User: What is the target, and where does the binder sit on it?

Target sequence: MTSLTELHEMSDEQLDATAKEAAETLFRLRFQSQSERLNTPSEIRKNRRLIARVKTIQTQRERAAQNA

Starting binder sequence: SDNFSDDEKDEIAEAIAEIFNNNFGIPLPKALKFMKKAVKKSPKFAKKAAKLAKKAPKLPPGEALQEAIKIVIDFVLDNPELIDEFLETFFKLP

Co-folded model of the target and the binder:
């Protein structure tokens, strides 16, 4: 899992890609659980948290850009 | 923007919500709520969704779902303030 420090070092494009990959992973996990019971609640929480962290960093950068 | 009337926006949202309901198991009221907001907020999403709605009857169901997923992901990444609603709609939250 990507650390908070690593996320802060990413460009906006890298953050977008990271969030996209996390969202795609969530859809894949849900697909797998529909036909056969897969117990992946920790992977769902991990990817949800990653998307939320990316959103927080992008919001912080947008606020900093507005003050520049 | 205003390429679509309110009735057309509702029809587009219903079509995409049905793809998720039929092929991904999302309850239709939840999917429809999200899709109505997405169509209203994003002309880019509305255009892509309208194109998919026309194609979907001719596509294999799995292919229609994959296209619906792609346009939803693009919308969420373009509108990050909706990330929590996206997660609640498409995933069970603890």
């Amino acid at each position: 899992m990507t650390s908070l420090t690593e996320l802060h070092e990413m460009s906006d494009e890298q953050l977008d890609a990271t969030a996209k990959e996390a969202a795609e992973t969530l859809f894949r996990l849900r697909f797998q659980s529909q036909s056969e019971r897969l117990n992946t609640p920790s992977e769902i929480r991990k990817n949800r948290r990653l998307i939320a962290r990316v959103k927080t960093i992008q919001t912080q950068r947008e606020r900093a850009a507005q003050n520049a | 923007s205003d390429n679509f009337s309110d009735d057309e926006k509702d029809e587009i949202a219903e079509a995409i919500a049905e793809i998720f309901n039929n092929n991904f198991g999302i309850p239709l009221p939840k999917a429809l709520k999200f899709m109505k907001k997405a169509v209203k907020k994003s002309p880019k999403f509305a255009k892509k969704a309208a194109k998919l709605a026309k194609k979907a009857p001719k596509l294999p169901p799995g292919e229609a779902l994959q296209e619906a997923i792609k346009i939803v992901i693009d919308f969420v990444l373009d509108n990050p303030e909706l990330i929590d609603e996206f997660l609640e709609t498409f995933f069970k939250l603890p």

Advisor: The target is large ribosomal subunit protein uL29 from Planctomycetota. The 94-residue minibinder lies across a helical surface where the target's hydrophobic L26, F27, F31 and I51 sit among its positively charged K20, R30, R48 and K55. Every structure here, and every gain, loss or neutral effect, is computed rather than measured.

User: Is the binder's P94E variant predicted to bind worse than the starting design?

Advisor: No, it comes out about equivalent. Binder P94, at the end of the chain, only grazes target R45, and glutamate finds no lasting partner despite its complementary charge. The starting design stays.

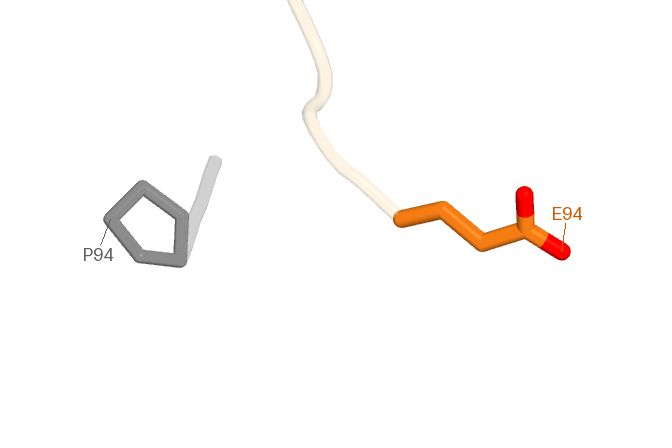
P94E, with the old binder laid onto the new pose, the old side chain gray and the new orange; target residues, blue in close-ups, are too distant to appear. These views use one predicted model apiece and draw its polar contacts as dashes; some don't hold up in repeat predictions, and the text doesn't count them.

User: State whether I73Y is favourable or unfavourable for binding.

Advisor: Unfavourable, by prediction. Binder I73, in helix 4, rests against target A23, E24 and F27. The tyrosine candidate cannot be placed reliably, perhaps because the ring is too bulky for that space.

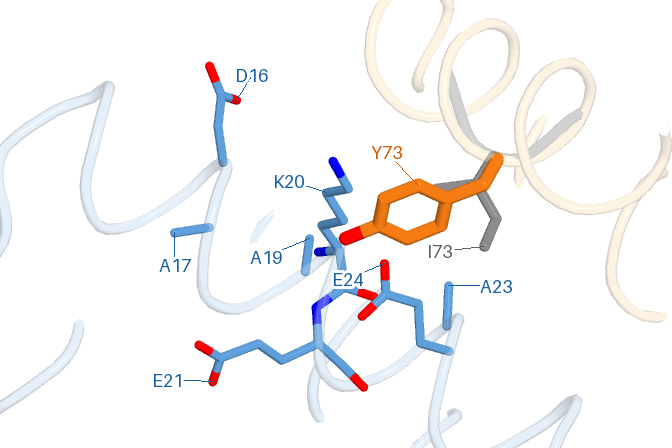
I73Y laid onto the earlier pose, with target residues including K20, A23 and E24.

User: Can you tell me whether I83R with L87D improves or worsens binding?

Advisor: The pair is predicted to worsen it. In binder helix 5, I83 meets target I51 and K55, while L87 lies against target R48. The candidate's pose is uncertain. Losing hydrophobic packing is a plausible cause, but neither substitution can be blamed separately.

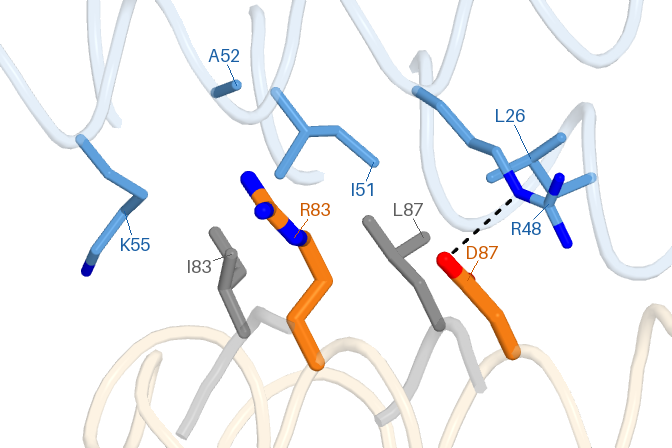
I83R and L87D, with target L26, R48, I51, A52 and K55.

User: Is I69F expected to bind worse than the best design so far?

Advisor: Yes, it is worse. Binder I69, in helix 4, nestles against target F27 and F31. Phenylalanine yields no dependable pose, so a further ring may fit poorly beside those two.

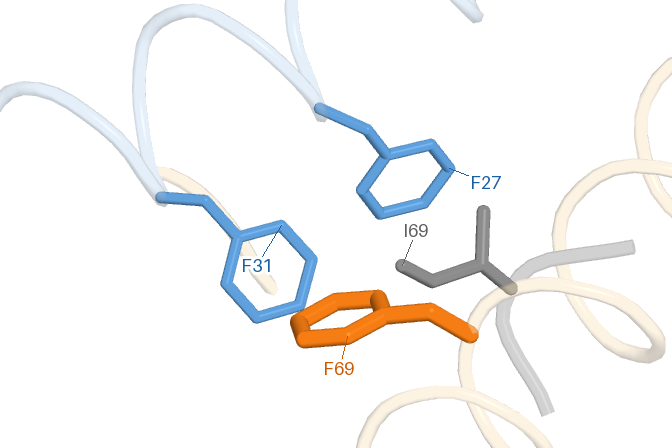
I69F beside target F27 and F31.

User: Is I69L favourable or unfavourable?

Advisor: Unfavourable in the prediction, again without a reliable pose. Leucine matches isoleucine in size, so bulk cannot explain both results. Isoleucine's branch close to the backbone may be what suits target F27 and F31.

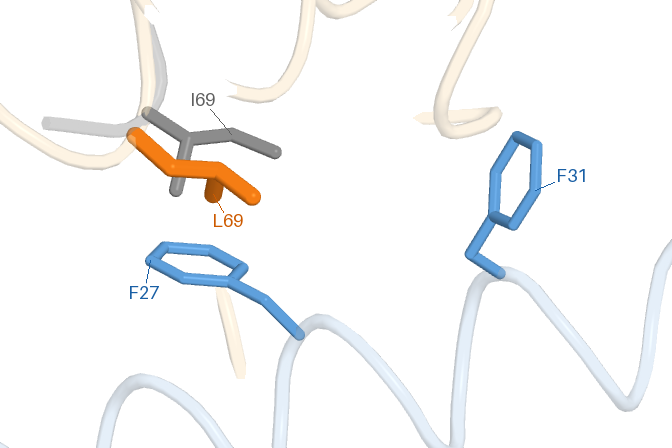
I69L beside target F27 and F31.

User: Does P80W improve or worsen binding?

Advisor: Neither; the computed effect looks neutral. Binder P80, in helix 5, touches target K55. Tryptophan also reaches target I51 and A52, but binder L93 loses its packing against target R48. These changes may cancel, and proline stays.

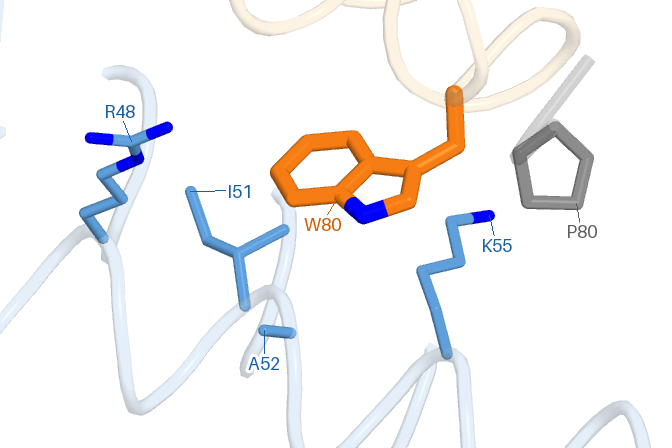
P80W with target R48, I51, A52 and K55.

User: Is the D74A candidate worse at binding?

Advisor: No, it is predicted to be equivalent. Binder D74, in helix 4, only brushes target K20, and alanine has no stable contact. Binder L93 picks up target I44 without evident benefit, so the substitution is not kept.

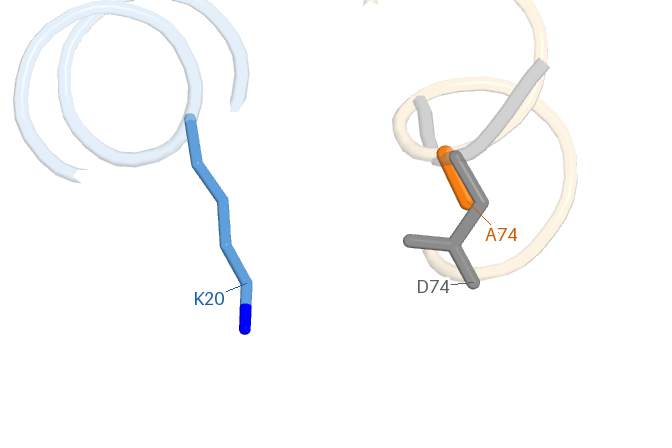
D74A near target K20.

User: State whether N23H is favourable or unfavourable.

Advisor: Neither; it is modelled as neutral. Binder N23, in helix 1, skims target F31 and Q34, and histidine skims only F31. The position seems peripheral, and the starting design remains the best so far.

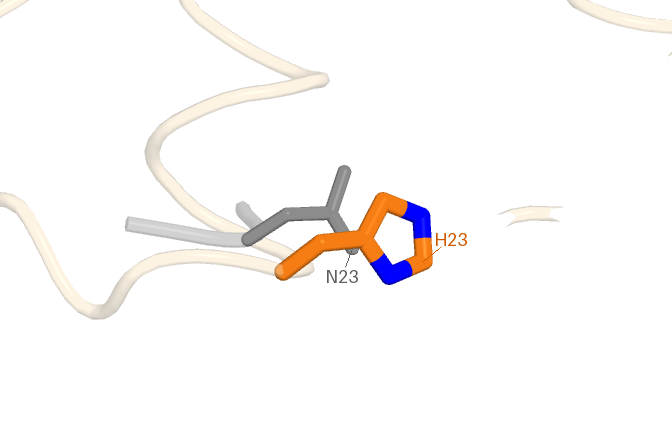
N23H, with no target residue close enough to be drawn.

User: Can you tell me whether L87Y improves or worsens binding?

Advisor: It improves predicted binding. Like leucine, binder Y87 lies against target R48, but it also reaches target L26 and hydrogen-bonds to the R48 backbone. Elsewhere, the backbone of binder L77 gains a hydrogen bond to target K55. Tyrosine's longer reach and hydroxyl plausibly help, and L87Y is carried forward.

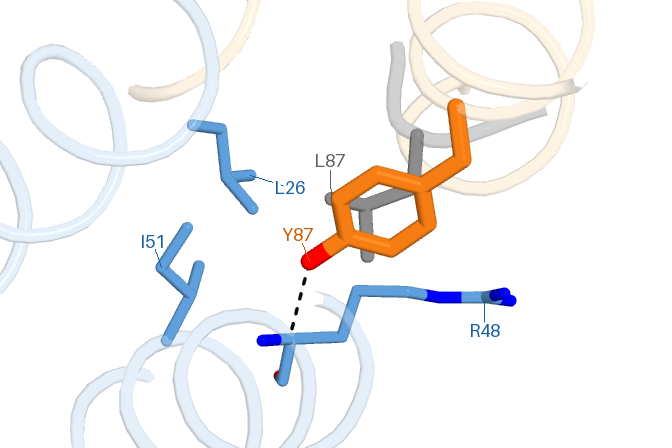
L87Y with target L26, R48 and I51.

User: Is F24Y worse than this new best design?

Advisor: No, its computed binding is about the same. Binder F24, in helix 1, contacts target F27, R30 and F31, and its backbone hydrogen-bonds to target R30 and Q34. Tyrosine keeps only the F27 and R30 packing, and binder Y87 loses its hydrogen bond. The contacts do not explain why this costs so little. F24 stays.

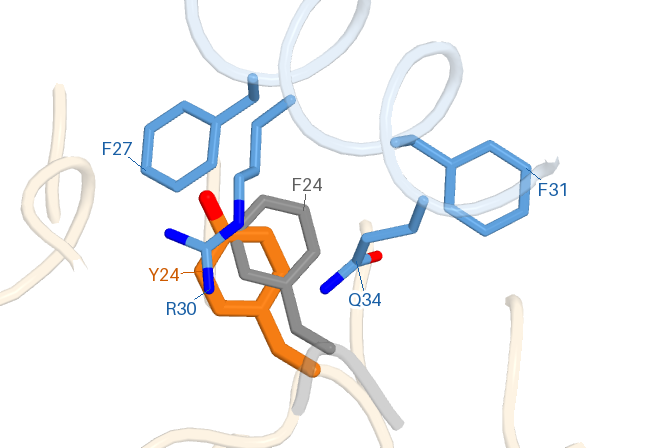
F24Y with target F27, R30, F31 and Q34.

User: Is I83F favourable or unfavourable for binding?

Advisor: Strongly unfavourable, as modelled. Either side chain touches target I51, but with phenylalanine, binder Y87 loses both its contact with target L26 and its bond to the target R48 backbone. The larger ring may disturb this neighbour one helical turn away.

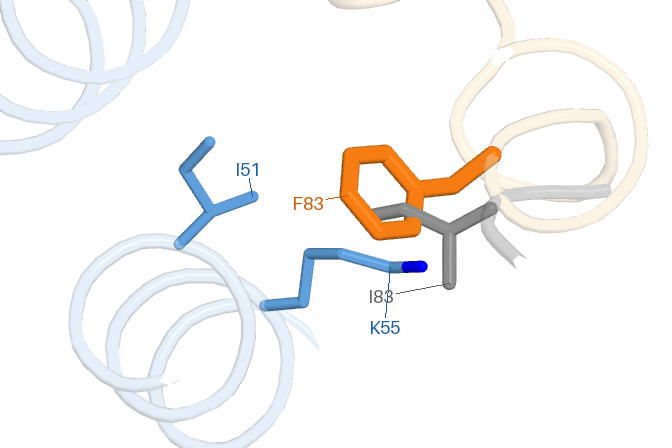
I83F beside target I51 and K55.

User: Does L65K improve or worsen binding?

Advisor: It greatly worsens predicted binding. Binder L65, in helix 4, covers target F31, and the lysine candidate has no trustworthy pose. A charged tip that prefers water is probably a poor replacement at this hydrophobic contact.

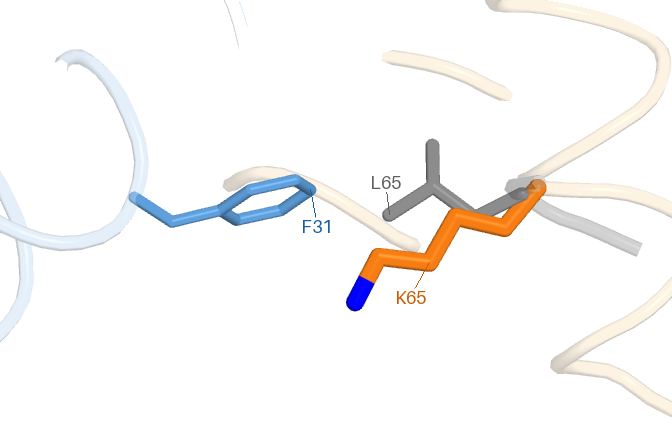
L65K beside target F31.

User: Is the candidate with F24L and K92P worse than the best design so far?

Advisor: No, it is predicted to bind better. Binder L24 preserves phenylalanine's packing and backbone hydrogen bonds. In the binder's terminal loop, K92 has no steady partner, whereas P92 lightly touches target R30. Binder F20 gains target F27 and binder L93 gains target I44, though binder Y87 leaves target L26. Leucine might make room around F27, and proline might stiffen the loop, but their effects cannot be separated. Both are carried forward.

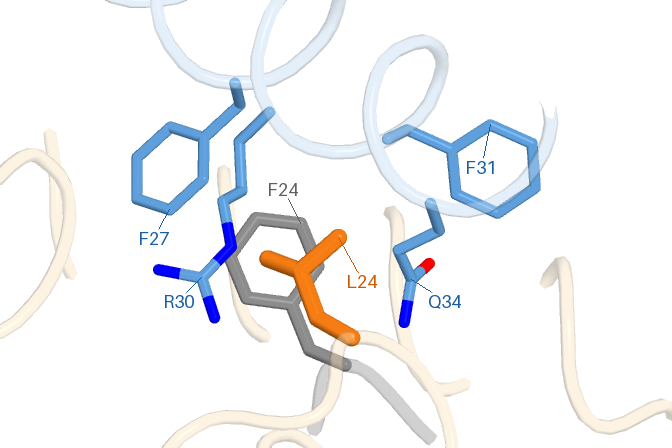
F24L with target F27, R30, F31 and Q34.

User: State whether I73V with F90Y is favourable or unfavourable.

Advisor: Unfavourable, by prediction. At binder position 73, the shorter valine keeps target K20, A23 and F27 but loses E24. In helix 5, binder Y90 retains phenylalanine's contact with target F27 and its backbone bond to target R30. Binder G25, however, loses its own backbone bond to R30. Either substitution could be responsible, and neither is kept.

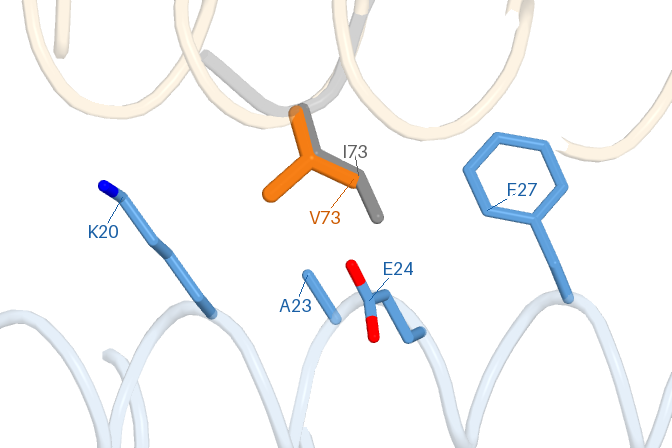
I73V with target K20, A23, E24 and F27.

User: Can you tell me whether L93W improves or worsens binding?

Advisor: It is expected to worsen it. Binder L93, in the terminal loop, leans on target I44, and tryptophan keeps that contact while adding target R30. The contacts leave the decline unexplained, and leucine stays.

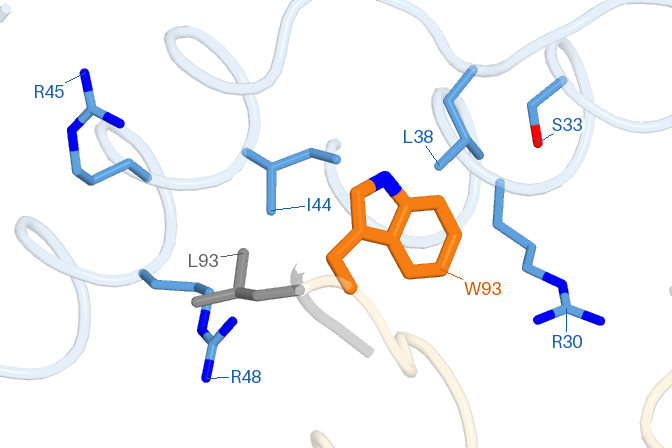
L93W with target residues including R30, I44, R45 and R48.

User: Is the Y87L variant worse at binding than the best design so far?

Advisor: No, it is predicted to be better, and it is kept. Binder Y87 now rests only on target R48. Leucine packs against target R48 and I51, and its backbone hydrogen-bonds to R48. Binder I83 gains packing with target I51 and K55, and binder D84 forms a salt bridge with K55. In exchange, binder D74 loses a salt bridge to target K20, and binder L77 and P80 lose their contacts with K55.

This reverses L87Y, yet each step is a predicted gain in its own setting. F24L and K92P arrive in between, so they may alter how helix 5 settles and which side chain fits.

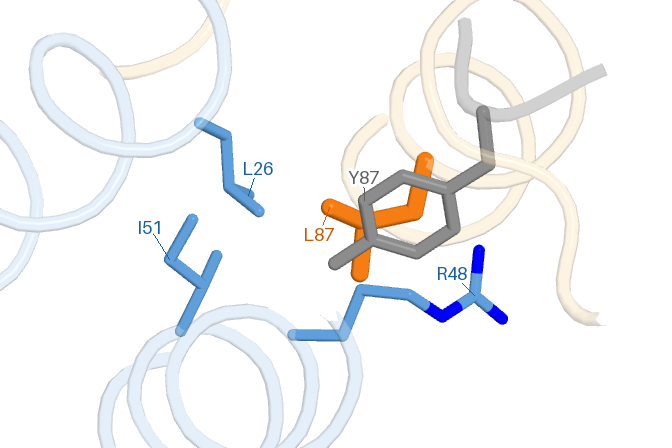
Y87L with target L26, R48 and I51.

User: Is F91M favourable or unfavourable for binding?

Advisor: Strongly unfavourable in the prediction. Binder F91, just past helix 5, sits among target L26, F27, R30 and R48. Methionine keeps the first three and the backbone bond to R48, but no longer packs against that arginine. A broad, rigid ring probably fills this space better than a flexible chain, and F91 stays.

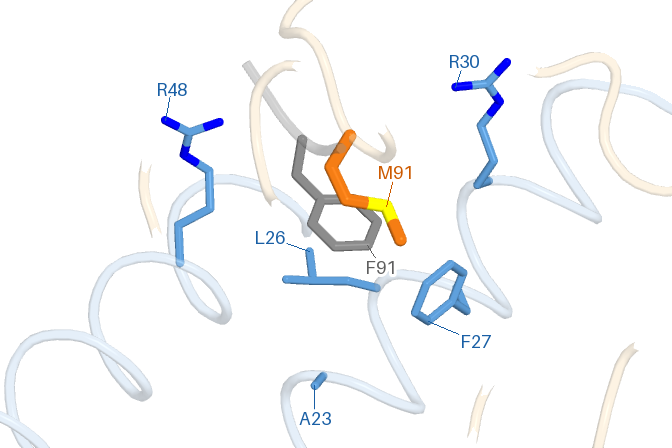
F91M with target A23, L26, F27, R30 and R48.

User: Which design is best overall?

Advisor: The one carrying F24L and K92P, with position 87 back at leucine. Its predicted binding is far better than the starting design's, and its interface is modelled with confidence.

Final sequence: SDNFSDDEKDEIAEAIAEIFNNNLGIPLPKALKFMKKAVKKSPKFAKKAAKLAKKAPKLPPGEALQEAIKIVIDFVLDNPELIDEFLETFFPLP

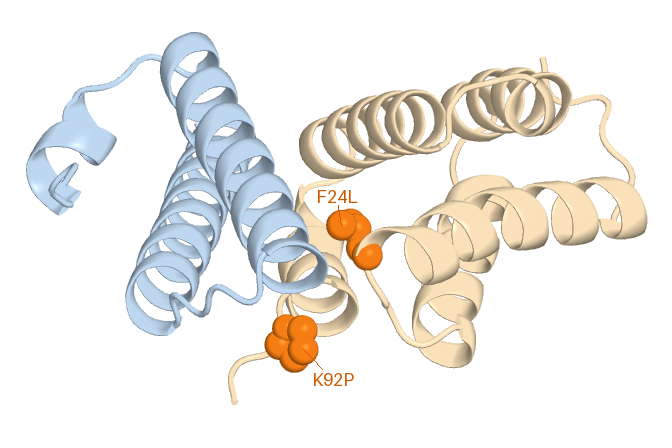
The whole final complex, with the target pale blue, the binder pale orange and side chains that differ from the start as orange spheres.

User: What does this target want from a binder?

Advisor: The predictions favour closely fitted hydrophobic side chains around target F27 and F31, supplied by binder F20, L24, L65, I69, I73, F86, F90 and F91. Shape matters: they prefer isoleucine at 69 and 73, an aromatic ring at 91, and leucine at 24 paired with proline at 92.

A second patch sets binder I83 and L87 against target I51 and the long side chains of R48 and K55, though the preference at 87 depends on the surrounding design. Binder D84 and E88 add salt bridges to target K55 and R48, while the binder backbone at 24, 25 and 90 hydrogen-bonds to target R30.

The predictions argue against lysine at binder position 65, charges at 83 and 87 together, methionine at 91, and aromatic replacements at 69, 73, 83 or 93. The substitutions tried at 23, 74, 80 and 94 make little difference.